Interviewer: How does a nanobody hold a surface made of helix flanks, loops and a chain end, where charged side chains lie beside greasy ones and exposed backbone?

Designer: That is the problem posed by this site on UPF0235 protein CL721_02300, from Chloroflexota. Any polar group that gives up its water needs a new partner. The structures here are computed, and every effect on binding is a model's judgement of the interface rather than a measurement.

Interviewer: The target sequence is: MASVSSENFTLKVRVQPRASRNQVDGFEEGVIRLRTTASPTNGQANDGVIALLSDVLGISKSRLTIVRGHSSKNKLVSVATLMEQEVRHRIKTWLEGT

The starting nanobody is: EVQLVESGGGLVQAGGSLRLSCAASGSIDSDNVMGWYRQAPGKQRVVVASISSKGTITYSNSVKGRFTISRDNAKNTVYLQMNSLKPEDTAVYYCWLRDSSKRRYWGQGTQVTVSS

Predicted complex (target, then binder):
């Protein structure tokens, strides 16, 4: 087995606040764009981001951790147990189906 | 123009079941997605489930195994069978349709209340 980084894949997230609903707007250049009904500077917005990503990626919330940008529209989210290629695939599938 | 009419909401005890229906009328493309969002008091409006005209289904993790979405393409009607209901499922449930041009239409919402 080649040496494997212990780092989880880090997903770049851009949050657009004050939407009428939580949804995925797009995925370009490795950045998933989300709309939320709450301000991204609010802890409830962070819970909403994690919940939406859990649905999109089909993994439990415990596998998702905001590692940077807790009070920012631009967030970095650590994704445990999924490779980047699979993350990209699941996001694209979600966009097509919702 | 598309109109969506929800029915089937109401009050139910925890552990119970409800079946929501949403009928779409108007100019509906054969290639569309229908589904449900919900919004609880003080919470964000979030996806519950969706089903495309081709049969592709998505679920929120919070409802997988308990809710089942289905559709009748001939009637342009989507159904949500909600089993093993929990107080956390209390919300206004909104039917939606996304057409082939990515335009999205919404129903008025139907209240579901799950008492403990």
């Amino acid at each position: 087995m080649a040496s494997v980084s212990s780092e989880n894949f880090t997903l770049k997230v851009r949050v657009q606040p004050r939407a009428s609903r939580n949804q995925v707007d797009g995925f370009e250049e490795g950045v998933i764009r989300l709309r939320t009904t709450a301000s991204p500077t609010n802890g409830q917005a962070n819970d909403g981001v994690i919940a939406l990503l859990s649905d999109v990626l089909g993994i439990s919330k415990s596998r998702l951790t905001i590692v940077r940008g807790h009070s920012s529209k631009n967030k970095l989210v650590s994704v445990a147990t999924l490779m980047e290629q699979e993350v990209r695939h699941r996001i694209k599938t979600w966009l097509e189906g919702t | 123009e598309v109109q969506l009419v929800e029915s089937g909401g109401g009050l139910v005890q925890a552990g119970g079941s409800l079946r929501l229906s949403c009928a779409a009328s108007g100019s509906i493309d054969s290639d569309n997605v229908m589904g449900w969002y919900r919004q609880a008091p003080g919470k964000q409006r979030v996806v519950v489930a969706s089903i495309s005209s081709k049969g592709t289904i998505t679920y929120s993790n919070s409802v997988k195994g308990r809710f089942t979405i289905s559709r009748d393409n001939a009637k342009n009607t989507v159904y949500l069978q909600m089993n093993s209901l929990k107080p956390e499922d209390t919300a206004v449930y909104y039917c939606w349709l996304r057409d082939s041009s990515k335009r999205r239409y919404w129903g008025q919402g139907t209240q579901v209340t799950v008492s403990s």

Numbering runs sequentially along each chain, without an antibody scheme. The opening round makes the replacement Arg104Glu in the binder's CDR3. What happens?

Designer: It ranks lower, and the parent sequence stays. Binder Arg104 hydrogen-bonds to the backbone of target Thr98, the last residue of the chain shown, and lies near the like charge of target Arg21. Glutamate might seem to relieve that repulsion, but it cannot donate the hydrogen bond, and the model finds no reliable placement for the variant.

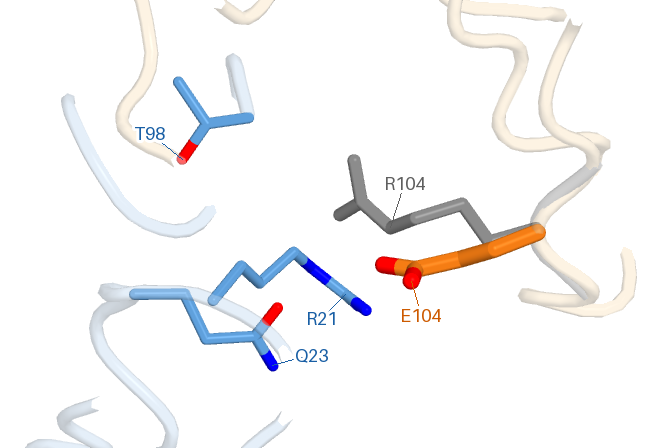
Arg104Glu is overlaid on the parent pose near target Arg21, Gln23 and Thr98, with the old side chain gray, the new one orange and target residues blue. Here and below, any dashes link polar atoms that lie close in one sampled model; some don't hold up in repeat predictions, and the text doesn't count them.

Interviewer: What about Val33Trp, in CDR1?

Designer: Predicted affinity is higher, and this becomes the parent sequence. Valine rests against target Gly97, whereas tryptophan covers both Glu96 and Gly97 and hydrogen-bonds to the Glu96 backbone. A broad ring plausibly suits a helix end where glycine leaves the main chain exposed. Other contacts shift too: binder Val47 reaches target Thr98, while binder Trp96 loses touch with it.

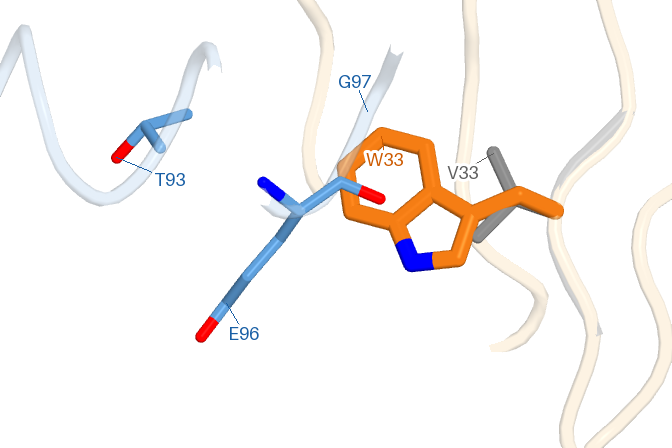
Val33Trp is shown by target Thr93, Glu96 and Gly97, with the old binder overlaid on the new pose.

Interviewer: And Arg98Lys, in CDR3?

Designer: That ranks higher and is carried forward. In the parent sequence, binder Arg98 only grazes target Leu95, Glu96 and Thr98. Lysine hydrogen-bonds to the backbone of Leu95 and Glu96, perhaps because its compact charged tip fits better among the carbonyls at the helix end. Binder Lys64 also gains a bond to the target Gly58 backbone and binder Trp96 regains target Thr98, although binder Trp33 loses its hydrogen bond.

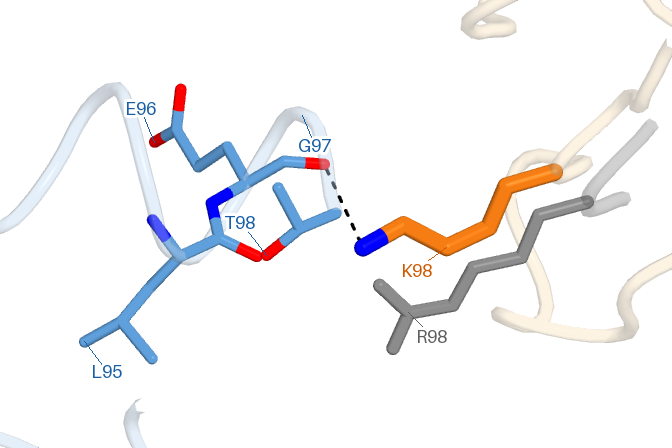
Arg98Lys is shown with target Leu95, Glu96, Gly97 and Thr98.

Interviewer: How does Arg104Gly fare?

Designer: It ranks far lower. Glycine has no side chain to continue arginine's bond to the target Thr98 backbone, and it may loosen CDR3 as well. The model no longer settles on a binding arrangement.

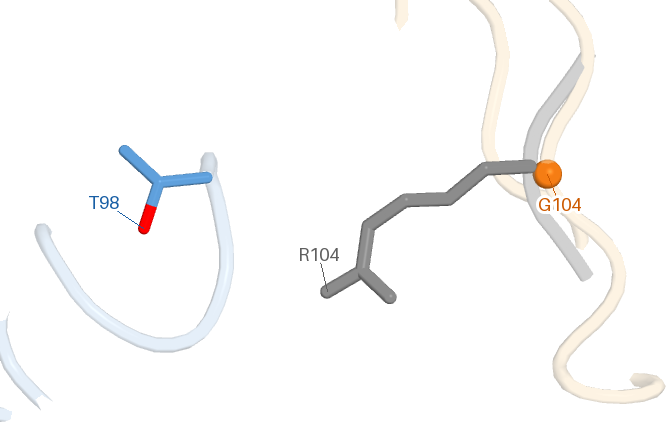
Arg104Gly is overlaid on the parent pose beside target Thr98.

Interviewer: And Arg104Lys?

Designer: Predicted affinity is essentially unchanged, so arginine stays. Lysine also hydrogen-bonds to the backbone of target Thr98, which suggests that either long, positively charged donor can serve.

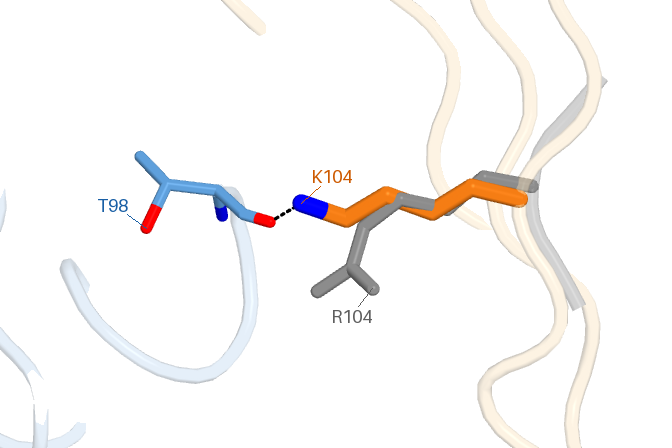
Arg104Lys is shown beside target Thr98.

Interviewer: What does Ser50Glu do in CDR2?

Designer: Predicted affinity is much lower. The hydroxyl of binder Ser50 bonds to the backbone of target Gly97, while the glutamate variant has no dependable docking. A longer, negative side chain probably crowds this spot and offers no donor to a backbone carbonyl.

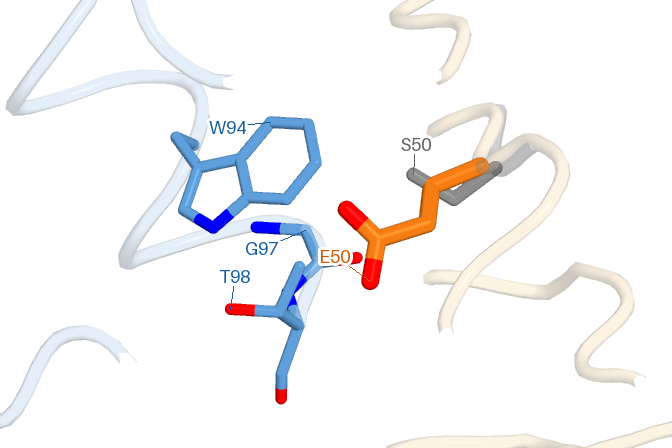
Ser50Glu is overlaid on the parent pose near target Trp94, Gly97 and Thr98.

Interviewer: What of Thr58Val, also in CDR2?

Designer: This ranks higher and joins the parent sequence. Both side chains lie against target Thr93 and Trp94, so the contacts alone do not explain the gain. Valine has nearly the shape of threonine, with a methyl in place of the hydroxyl. The likely benefit is a fully nonpolar surface beside the target's indole ring.

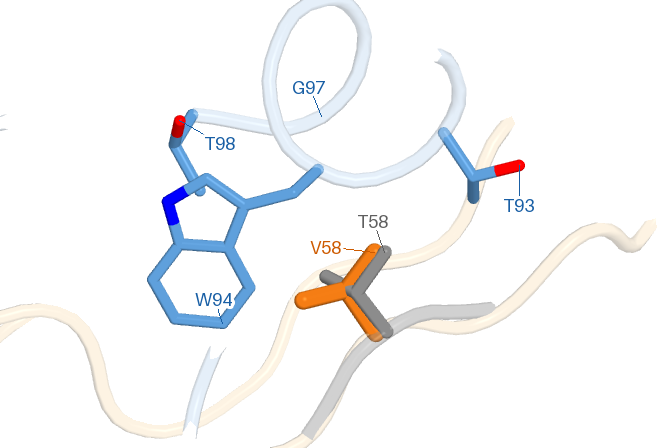
Thr58Val is shown with target Thr93, Trp94, Gly97 and Thr98.

Interviewer: With that valine in place, how does Arg104Lys compare?

Designer: The two rank about level, and arginine is retained. Lysine preserves the bond to the target Thr98 backbone. Binder Lys98 picks up a bond to that backbone too, but the extra contact brings no clear predicted advantage.

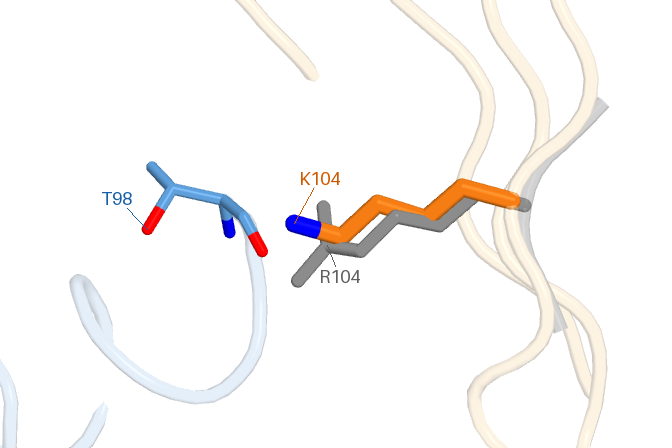
Arg104Lys is shown with target Thr98.

Interviewer: The next replacement is Tyr59Phe, in CDR2. How does it rank?

Designer: Far lower. Binder Tyr59 only brushes target Asp55 and Trp94, yet removing its hydroxyl leaves the model unsure where the nanobody sits. Such faint contacts do not account for the loss. Tyrosine may support the binder's own structure here, but that is conjecture.

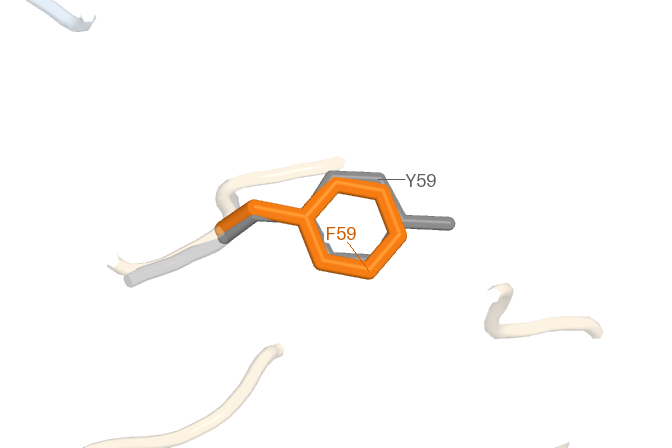
Tyr59Phe is overlaid on the parent pose, with no target residue near enough to draw.

Interviewer: What happens with Arg104Ile?

Designer: Predicted affinity is sharply lower. Arginine's bond to target Thr98 disappears, isoleucine makes no consistent contact with the target, and the nanobody docks differently. A branched hydrocarbon seems a poor substitute where the partner is polar backbone.

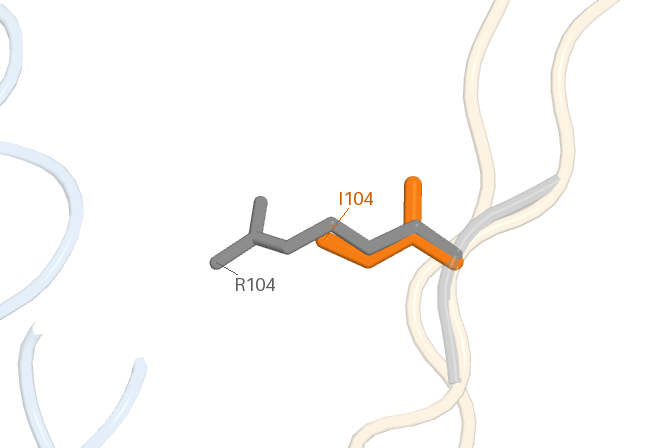
Arg104Ile is shown with the old binder overlaid on the new pose and no target residue near enough to draw.

Interviewer: And Tyr59Gly?

Designer: It too ranks much lower. The binder shifts, and position 59 trades its light touch on target Asp55 and Trp94 for an equally faint one on Val24 and Leu95. Together with the phenylalanine result, this hints that the whole tyrosine matters, hydroxyl included, for reasons the interface does not reveal.

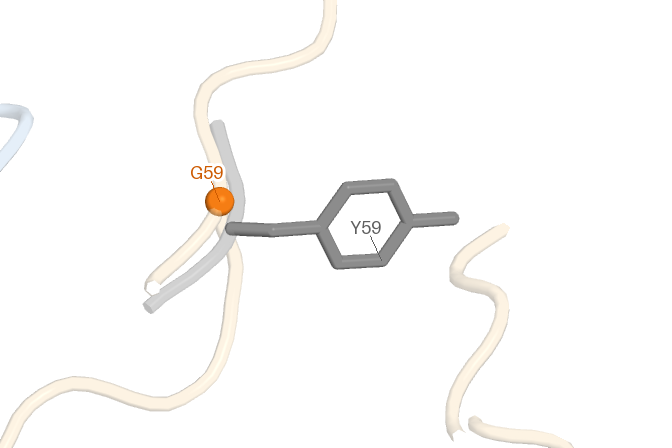
Tyr59Gly is shown with the old binder overlaid on the new pose and no target residue within drawing range.

Interviewer: What does Ser50Ala give?

Designer: A far lower predicted affinity. Alanine cannot make serine's hydrogen bond to the target Gly97 backbone, and it instead meets target Trp94 in an altered pose. Small size is apparently not enough here, and the hydroxyl may help fix the binder's position.

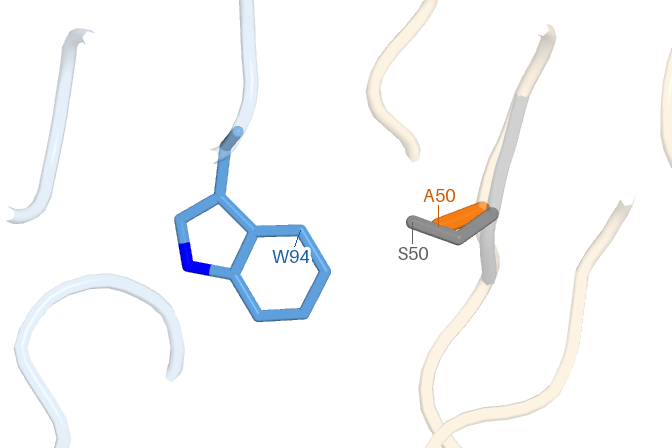
Ser50Ala is shown by target Trp94, with the old binder overlaid on the new pose.

Interviewer: How about Trp33Ile, in CDR1?

Designer: The variant ranks well below the parent sequence. In this parent's model, tryptophan covers target Glu96 and Gly97 and again bonds to the Glu96 backbone. Isoleucine yields no trustworthy arrangement. It is hydrophobic too, but lacks the flat face and ring NH that seem to suit this patch.

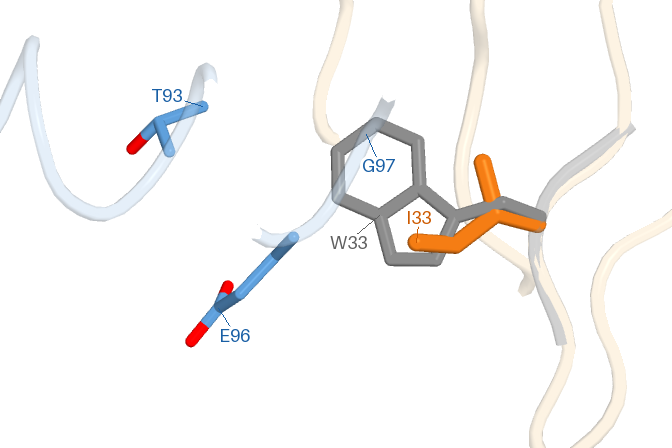
Trp33Ile is overlaid on the parent pose near target Thr93, Glu96 and Gly97.

Interviewer: And Val58His, in CDR2?

Designer: Predicted affinity is considerably lower. Valine touches target Thr93 and Trp94, while histidine keeps only Trp94. A bulkier, polar ring probably fits this spot less well, in keeping with valine's advantage over threonine.

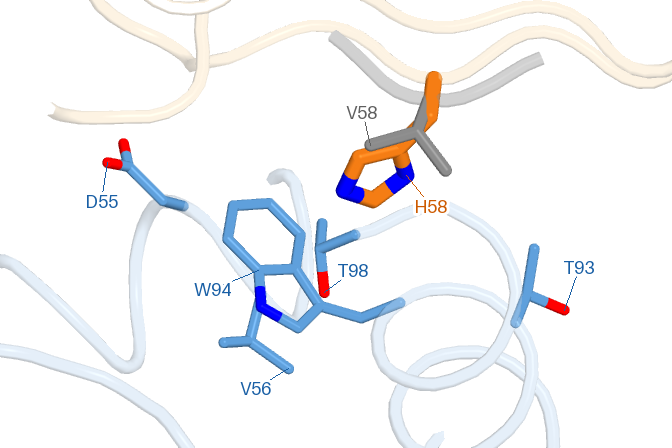
Val58His is shown with target Asp55, Val56, Thr93, Trp94 and Thr98.

Interviewer: What is the result of Arg104Met?

Designer: It ranks far lower. Methionine is long and flexible, but cannot supply arginine's hydrogen bond to target Thr98, and the complex becomes uncertain. Length alone therefore seems insufficient. Only lysine has matched arginine, which points to a need for a positively charged donor.

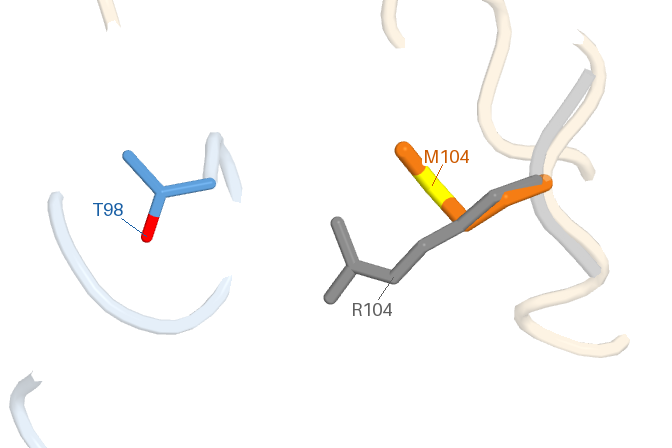
Arg104Met is overlaid on the parent pose beside target Thr98.

Interviewer: Where does Ser50Thr land?

Designer: It ranks higher and becomes the parent sequence. Threonine keeps the hydrogen bond to the target Gly97 backbone, and binder Lys98 gains one to the target Thr98 backbone. That extra bond came with no gain under Arg104Lys, so it may not be the cause. The added methyl could instead steady the hydroxyl, a group that alanine and glutamate both lack.

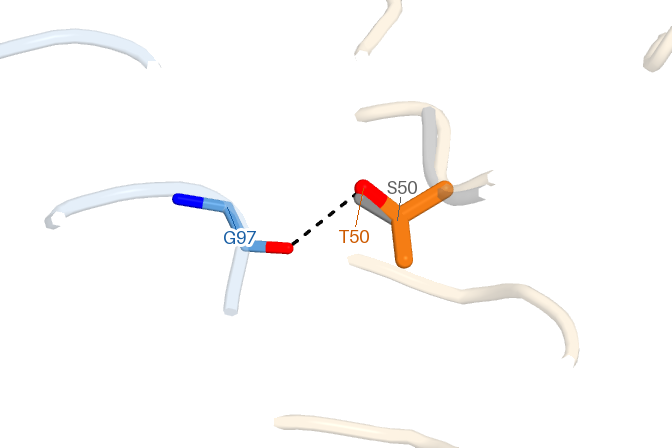
Ser50Thr is shown beside target Gly97.

Interviewer: And Trp33Gly?

Designer: Predicted affinity is much lower, so tryptophan stays. The ring that lies over target Glu96 and Gly97 is gone, and no convincing pose remains. With valine, isoleucine and glycine all trailing tryptophan, broad coverage looks like the useful property.

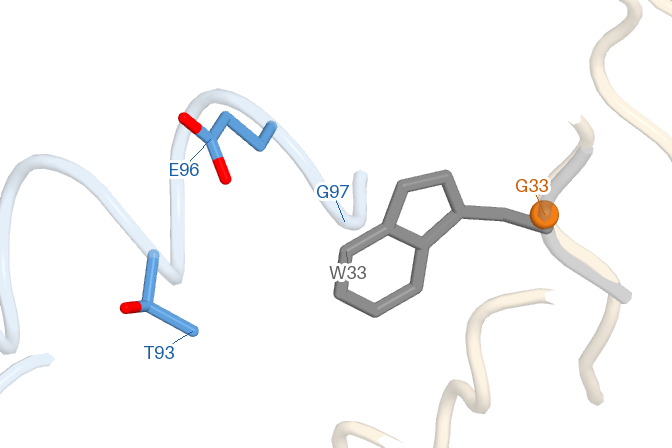
Trp33Gly is overlaid on the parent pose near target Thr93, Glu96 and Gly97.

Interviewer: Which design is best overall?

Designer: The one carrying Val33Trp, Ser50Thr, Thr58Val and Arg98Lys. It ranks far higher than the start, and its interface is predicted with confidence.

Its sequence is: EVQLVESGGGLVQAGGSLRLSCAASGSIDSDNWMGWYRQAPGKQRVVVATISSKGTIVYSNSVKGRFTISRDNAKNTVYLQMNSLKPEDTAVYYCWLKDSSKRRYWGQGTQVTVSS

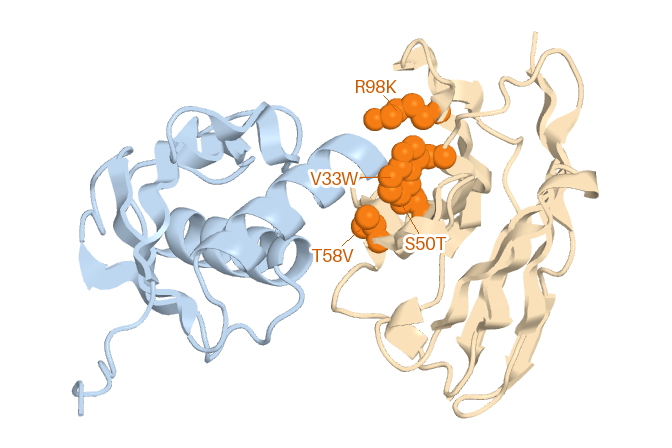
The whole final complex has the target in pale blue, the binder in pale orange and the side chains that differ from the start as orange spheres.

Interviewer: So what does this target want from a binder?

Designer: The predictions favor nonpolar cover on the target's last helix and hydrogen-bond donors around its end. On the binder, that means a broad tryptophan at 33 over target Glu96 and Gly97, and a compact valine at 58 against target Thr93 and Trp94. Position 50 needs a small hydroxyl side chain, preferably threonine, for the target Gly97 backbone. Lysine is favored at binder position 98, and arginine or lysine at 104, both reaching backbone at the target's chain end.

Other binder residues contribute in the model but were never varied. Gln44 meets target Arg21 and Asn22, Val47 and Trp96 flank target Thr98, and Ser60, Asn61 and Lys64 hydrogen-bond along the target stretch from Ser54 to Ile59.

The predictions argue against uncharged or acidic residues at binder position 104, losing the hydroxyl at 50, shrinking 33, or putting a polar ring at 58. They also favor keeping binder Tyr59, however little of the target it touches.